The target was a lipoprotein with a Yx(FWY)xxD motif, from Pseudomonadota, possibly a single domain of it: MQLLRVSTALTALLLSTTVLAADAPPASSPLKSAHGVLVNSSGMTVYTYDKDAAGSGKSSCVETCARNWPPVTAGSAALAEPWSVVTREDGSKQLAHKGKPLYTFIKDKKEGDKTGDGVGGAWHVVTDPAR

The starting binder was an antibody Fv, with residues numbered sequentially along each chain: VH: EVKLEESGGGLVQPGGSMKLSCAASGFTLKHISMDWVRQSPEKGLEWVAEINSEKYNYATNYAESVKGRFTISRDDSRSVVYLQMNNLKPEDTGIYYCTGFGFDYWGQGTTLTVSS VL: DIVLTQSPASLAVSLGQRATISCRASESLDYLGIDELNWFQQKAGQPPKFLIYAASYLLSGVPARFSGSGSGTDFSLIIHPVEEDDTAVYFCQQSRKYPYTFGGGTKLEIK

Backbone model:
């Protein structure tokens, strides 16, 4: 009959787990999902570039490339995984997701446009932004 | 609907000045880089100048043939892009187009004639 | 400056046939694995209209009978089948380096 008396310790433990790190202020997400992809604050689709190795700290699209694929500017807010900041060659701060710098595409005209996906086999939307 | 409308062209003597305007509507200009492109029978299409958006500190680039004589500028609050053209030469004669979104949208153009 | 040379200067093609317009660049237009070559259409009395970017990618609303091919220094615009509405001058343009430059144009007529 000793097995029937385990309830009190388990109940206390479960109540403690409801106060886990979820009560800490959640890290802000600088971007959101829309239309199945990651978008910037204006609702425009963002992209990664395969020449930017994840976590390398490099943003390879510069000069005329960056005219076509404008970098997503990092704000001043504190960031947590999977978000980070890359310093570009010109000193500007670019937002990165899972260690990959993010860009928009100049040919996208409105929210929901994804016309940059697959360009050159190297440009990709971000389809799993929350994970 | 994105709409670009150029104005300010006309006849001017060599050595003169002219200022072109491009009225932009149907989008928020301050987020978009803008260009001037000109066209003449002799030289065809020529890129003239670029001005970047506010985010990129309005950085400019010019064709060598106009550098030092032409100034591209913008007033985002009025949704207008300008091209100030000084020390004009006969070679500057042509139709001047305002264009945006990486050359996706073009105005109808305004004609500049530099002739004595 | 990057010089773009188009050929032919003019072209007459029967309705429903294939038109091929060539553009050759004085140096490679490859930038990090992407060819920075664009195609424009200009009808009489109108501004240029963007058709193709990055050598082969059609802008939204451009008919599928338009296609682009090539890489490096040699590029083609292909129109198949050619329709009456395709009467225009066609320009290639490079965005690889400042200053941006255009080809001299190819006039397409339907015979």
């Amino acid at each position: 009959m000793q097995l029937l008396r385990v309830s009190t310790a388990l109940t206390a433990l479960l109540l403690s787990t409801t106060v886990l790190a979820a009560d800490a202020p959640p890290a802000s997400s600088p971007l959101k999902s829309a239309h199945g992809v990651l978008v910037n604050s204006s609702g425009m689709t963002v992209y990664t570039y395969d020449k930017d190795a994840a976590g390398s700290g490099k943003s390879s699209c510069v000069e005329t490339c960056a005219r076509n694929w404008p970098p997503v500017t990092a704000g001043s807010a504190a960031l947590a995984e999977p978000w980070s900041v890359v310093t570009r060659e010109d000193g500007s701060k670019q937002l990165a997701h899972k260690g990959k710098p993010l860009y928009t595409f100049i040919k996208d005209k409105k929210e929901g446009d994804k016309t940059g996906d697959g360009v050159g086999g190297a440009w990709h939307v971000v389809t799993d932004p929350a994970r | 609907e994105v709409k670009l409308e150029e104005s300010g062209g006309g006849l001017v003597q060599p050595g003169g000045s002219m200022k072109l305007s491009c009225a932009a509507s149907g989008f928020t200009l301050k987020h978009i880089s803008m260009d001037w492109v000109r066209q003449s029978p002799e030289k065809g299409l020529e890129w003239v100048a670029e001005i970047n958006s506010e985010k990129y500190n309005y950085a400019t680039n010019y064709a060598e043939s106009v550098k030092g004589r032409f100034t591209i500028s913008r007033d985002d609050s009025r949704s207008v892009v300008y091209l100030q053209m000084n020390n004009l030469k006969p070679e500057d004669t042509g139709i001047y187009y305002c264009t945006g979104f990486g050359f996706d949208y073009w105005g109808q153009g305004t004609t500049l004639t530099v002739s004595s | 400056d990057i010089v773009l040379t188009q050929s032919p200067a003019s072209l007459a093609v029967s309705l429903g046939q294939r038109a091929t317009i060539s553009c050759r660049a004085s140096e490679s237009l490859d930038y990090l694995g992407i060819d920075e070559l664009n195609w424009f259409q200009q009808k009489a009395g109108q501004p240029p209209k963007f058709l193709i970017y990055a050598a082969s990618y059609l802008l939204s609303g451009v008919p599928a009978r338009f296609s682009g091919s090539g890489s490096g220094t040699d590029f083609s615009l292909i129109i198949h089948p050619v329709e009456e509405d395709d009467t225009a001058v066609y320009f290639c343009q490079q965005s690889r380096k400042y200053p941006y430059t255009f080809g001299g144009g190819t006039k397409l007529e339907i015979k």

The site on the target combined a short helix (T64 to N68) with loops around P70 and P71 and around F105 to K109, plus strand residues Y49 and W123. It was rich in positive charge, from R67, K107 and K109, with greasy patches between. In the starting model, heavy-chain D35 and E50 paired with R67, and heavy-chain D104 paired with K107 and K109. Light-chain tyrosines covered much of the rest. All structures, and every change in binding, came from computation, not from experiment, so whether any of these antibodies really binds is unknown.

The first variant combined heavy-chain K55F, in CDR-H2, with heavy-chain D104Y, in CDR-H3. K55 sat near target P71 and T73 with little contact, while D104 held salt bridges to K107 and K109. The pair was predicted to be strongly deleterious, and the parent stayed as it was. Neither new residue could be placed reliably. Losing the negative charge opposite two lysines is a likely cause, though the mutations were not separated.

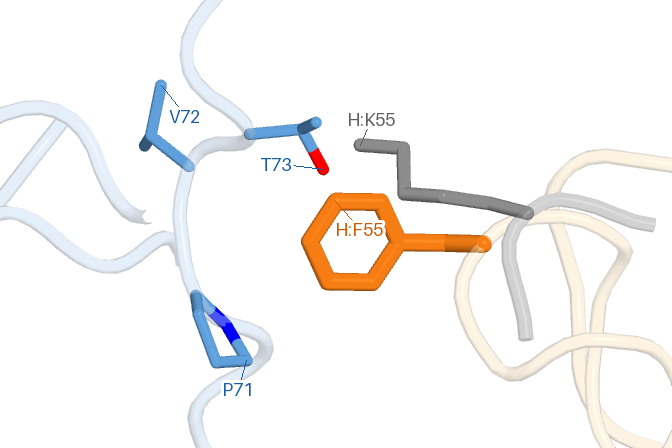
Heavy-chain K55F laid onto the earlier design's pose, with the old side chain gray, the new one orange and target residues P71, V72 and T73 blue. Dashes in these pictures mark polar contacts in a single prediction; the text counts only contacts that most of the models share.

Heavy-chain S33R came next, in CDR-H1, where the small serine made only slight contact with target R67. This variant was expected to be a far weaker binder, and was dropped. The model gave no dependable placement for the arginine. Two positive charges brought close together probably repelled each other.

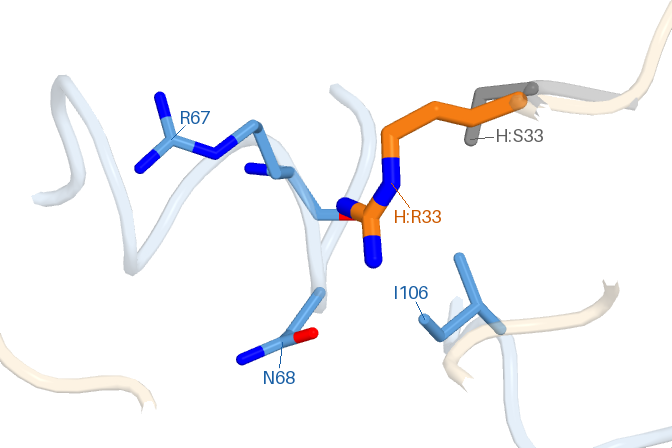
Heavy-chain S33R beside target residues R67, N68 and I106.

The next variant paired heavy-chain F101W, in CDR-H3, with light-chain R96K, in CDR-L3. F101 packed against target K109, and R96 made a backbone hydrogen bond to T64. Together they were predicted to bind better, and became the parent. W101 kept K109, added packing on I106 and hydrogen-bonded to that residue's backbone, while K96 kept its backbone bond. The larger aromatic ring may account for the gain, but R96K was never tested apart from it.

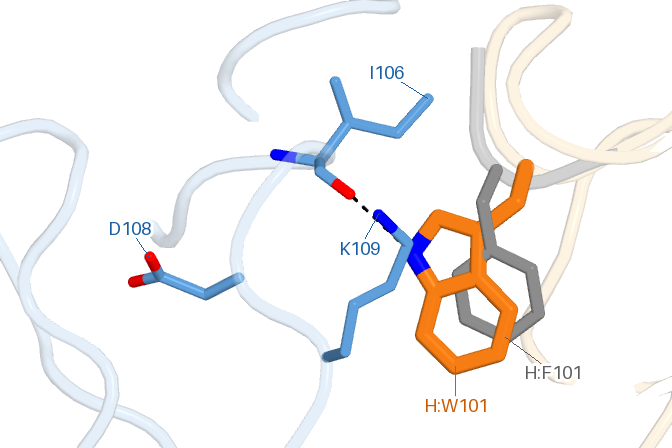
Heavy-chain F101W with target residues I106, D108 and K109.

Three mutations followed: heavy-chain Y56E (CDR-H2), heavy-chain Y105F (CDR-H3) and light-chain Y31I (CDR-L1). Y56 packed on target P71 and hydrogen-bonded to the backbone of A66; Y105 packed on K109; Y31 packed on C65 and hydrogen-bonded to the backbone of V62. The set was predicted to be neutral, so the parent was kept. F105 still covered K109, but E56 had no lasting contact and I31 only grazed its neighbors. The contacts alone do not explain why so little changed.

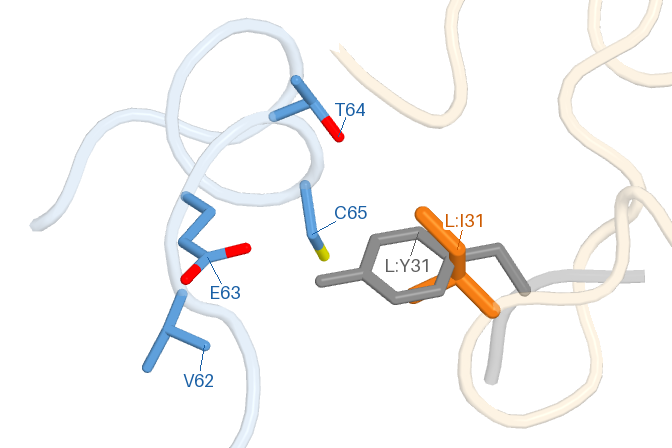
Light-chain Y31I with target residues V62, E63, T64 and C65.

Heavy-chain N52Q (CDR-H2), light-chain E36M (CDR-L1) and light-chain S95R (CDR-L3) were then tried together. N52 had no lasting contact, E36 hydrogen-bonded to target N68, and S95 sat lightly against T64. The combination was computed to be highly unfavorable and was not carried forward. No reliable pose emerged for any of the three. Exchanging E36's charge for a greasy side chain while adding an arginine near R67 plausibly hurt, but the blame cannot be divided.

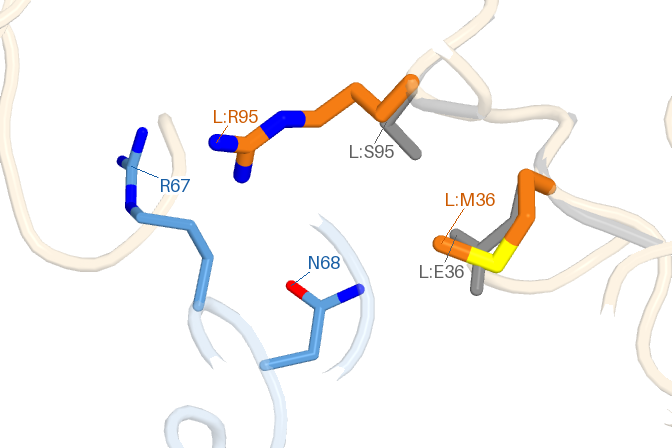
Light-chain S95R and E36M laid onto the earlier design's pose, with target residues R67 and N68.

Heavy-chain K55Q returned to CDR-H2 alone. In this parent, K55 hydrogen-bonded to the backbone of target P71. The mutation was predicted to strengthen binding, and the parent took it on. Q55 made the same hydrogen bond, so the listed contacts do not show where the gain came from.

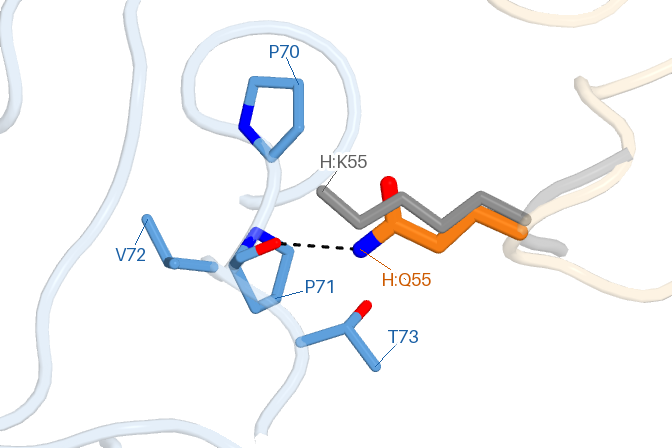
Heavy-chain K55Q with target residues P70, P71, V72 and T73.

Another triple variant carried heavy-chain G102S (CDR-H3), light-chain L32R (CDR-L1) and light-chain S95D (CDR-L3). G102 made a backbone hydrogen bond to target K107; L32 packed on K51 and C65 and made a backbone bond to Y49; S95 lay lightly against T64. The variant was predicted to bind worse, and the parent was retained. Yet S102 gained hydrogen bonds to R67 and N68, and D95 gained one to N68. R32 lost its packing on C65 and put a positive charge against K51, a possible cost that outweighed those gains.

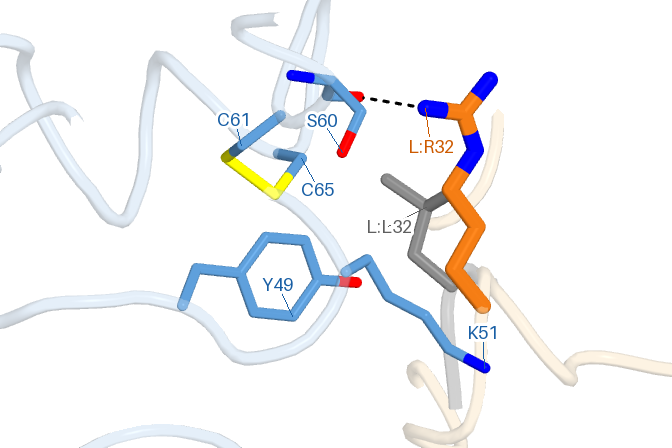
Light-chain L32R with target residues Y49, K51, S60, C61 and C65.

Light-chain L32Y was then joined by light-chain Y100D, in CDR-L3. L32 had the contacts just described, and Y100 packed on target T64 and R67 while hydrogen-bonding to R67. This variant was expected to be a much weaker binder and was set aside. Y32 kept the backbone bond and packed on Y49 and K51, but not C65. D100 formed a salt bridge with R67 but lost the packing on T64. Charge alone may be a poor substitute for an aromatic ring here, although L32Y could share the blame.

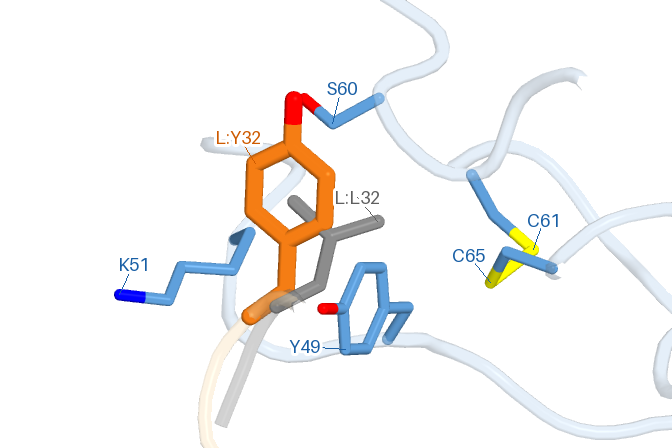
Light-chain L32Y with target residues Y49, K51, S60, C61 and C65.

Heavy-chain F103L (CDR-H3) and light-chain Y53W (framework) made up the next variant. F103 packed on target R67; Y53 packed on F105 and K107 and hydrogen-bonded to the backbone of T115. Binding was predicted to be about unchanged, and the parent stood. L103 lost its lasting contact, while W53 gave up the hydrogen bond and added packing on V119. That exchange of polar for greasy contact may have roughly balanced out.

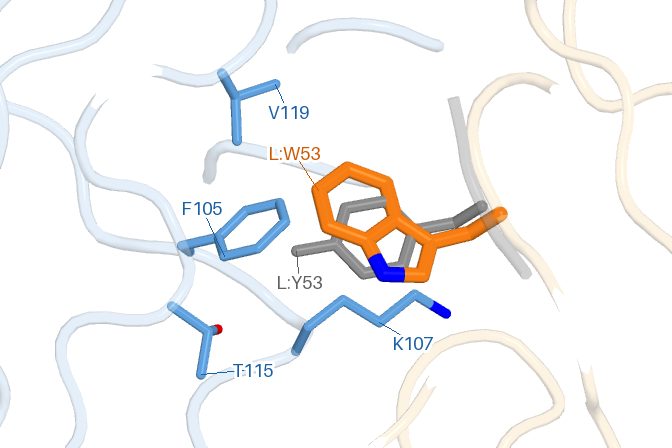
Light-chain Y53W with target residues F105, K107, T115 and V119.

Light-chain L59E, in CDR-L2, changed a residue with no lasting contact to the target. It was predicted to be deleterious, and the parent did not change. E59 did reach K107, with packing and a salt bridge, but heavy-chain G102 lost its backbone hydrogen bond to the same lysine. Competition for K107 is one possible reason.

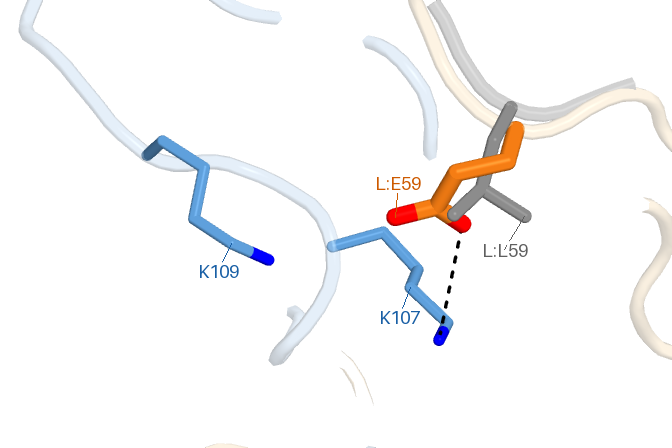
Light-chain L59E with target residues K107 and K109.

Light-chain Y53W appeared again, now with heavy-chain E50N, in CDR-H2. E50 packed on target R67 and formed a salt bridge with it; Y53 had the contacts given earlier. The pair was predicted to weaken binding, and the parent was kept. N50 only brushed R67, while W53 again packed on F105, K107 and V119. Since Y53W had been part of a neutral variant, the lost charge pairing at E50 is the likelier cause, though not an isolated one.

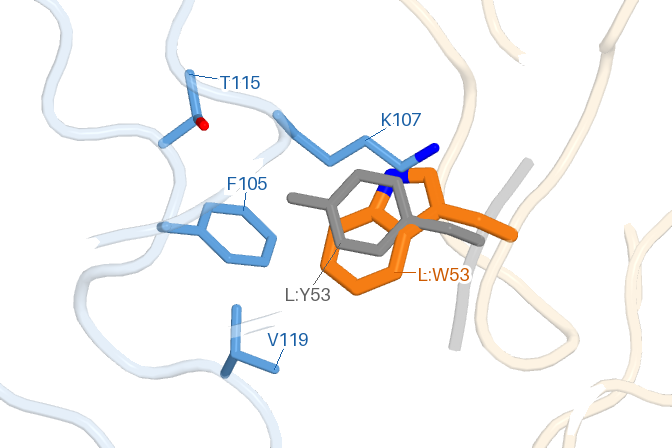
Light-chain Y53W, from the variant that also carried heavy-chain E50N, with target residues F105, K107, T115 and V119.

Light-chain I34D, in CDR-L1, replaced an isoleucine that packed on target W123. Alone, it was computed to be unfavorable, and the parent held. D34 hydrogen-bonded to W123 and to the backbone of G120, but those bonds probably did not repay the cost of burying a charge in a greasy spot.

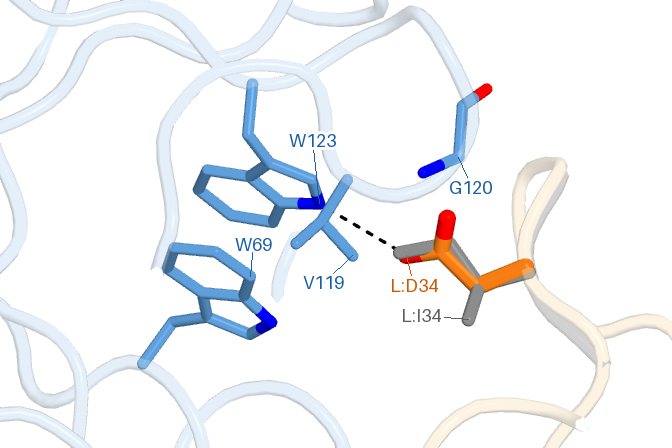
Light-chain I34D with target residues W69, V119, G120 and W123.

Light-chain Y100F removed a single hydroxyl in CDR-L3. Y100 packed on target T64 and R67 and hydrogen-bonded to R67. The mutation was predicted to be beneficial and entered the parent. F100 kept both packing contacts and lost the hydrogen bond, which suggests that the ring mattered more here than the polar group.

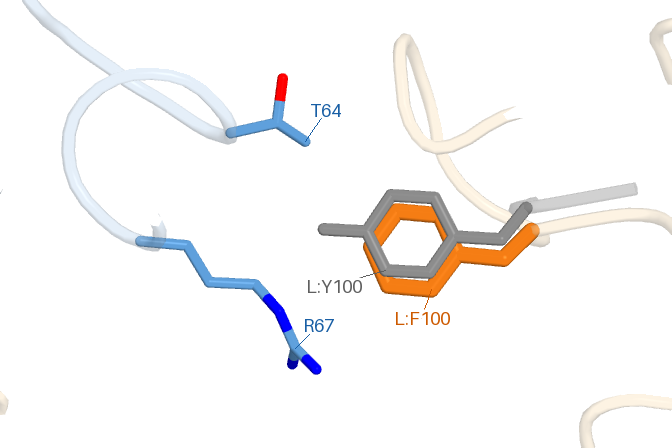
Light-chain Y100F with target residues T64 and R67.

Heavy-chain S33V (CDR-H1), heavy-chain Y56F (CDR-H2) and light-chain S95D (CDR-L3) were combined next. S33 and S95 lay lightly against target R67 and T64 respectively, and Y56 hydrogen-bonded to the backbone of A66. The variant was expected to be a stronger binder, and replaced the parent. F56 packed on A66 and P70, D95 hydrogen-bonded to N68, and V33 stayed lightly placed near R67 and I106. Added greasy contact may have helped, but the three effects were not separated.

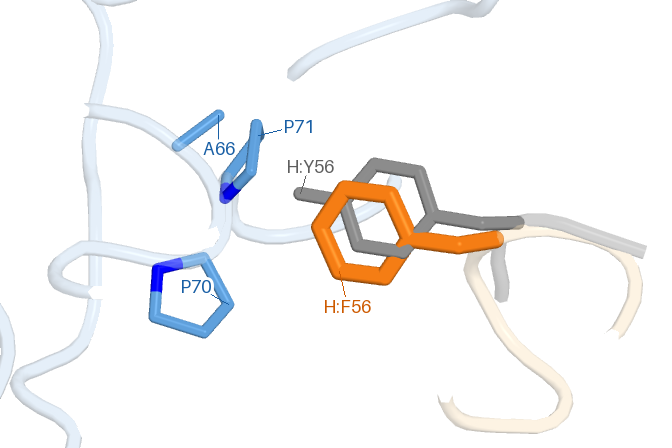
Heavy-chain Y56F with target residues A66, P70 and P71.

That variant was the overall best, predicted to bind far better than the starting antibody: VH: EVKLEESGGGLVQPGGSMKLSCAASGFTLKHIVMDWVRQSPEKGLEWVAEINSEQFNYATNYAESVKGRFTISRDDSRSVVYLQMNNLKPEDTGIYYCTGWGFDYWGQGTTLTVSS VL: DIVLTQSPASLAVSLGQRATISCRASESLDYLGIDELNWFQQKAGQPPKFLIYAASYLLSGVPARFSGSGSGTDFSLIIHPVEEDDTAVYFCQQDKKYPFTFGGGTKLEIK

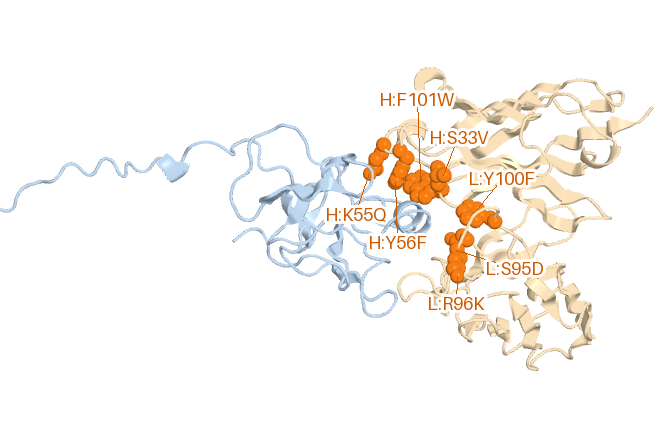
The whole final complex, with the target pale blue, the binder pale orange and the side chains that differ from the start shown as orange spheres.

For this target, the predictions favored negative charge facing its basic residues: heavy-chain D35 and E50 toward R67, and D104 toward K107 and K109. Variants that lost E50 or D104 fared worse, though each carried a second mutation. Extra acid was no sure gain, as light-chain L59E showed alone. Aromatic packing was favored at heavy-chain 101 and light-chain 100, where phenylalanine beat tyrosine in a clean test. Heavy-chain F56 also belonged to a favorable set. Light-chain 34 called for a greasy side chain, and light-chain L32 is best left alone, since both replacements came in losing variants. Glutamine suited heavy-chain 55. Light-chain D95 appeared in both a losing and a winning set, so its value remains open. The clearest thing to avoid was new positive charge near R67: heavy-chain S33R failed alone, and light-chain S95R failed in company.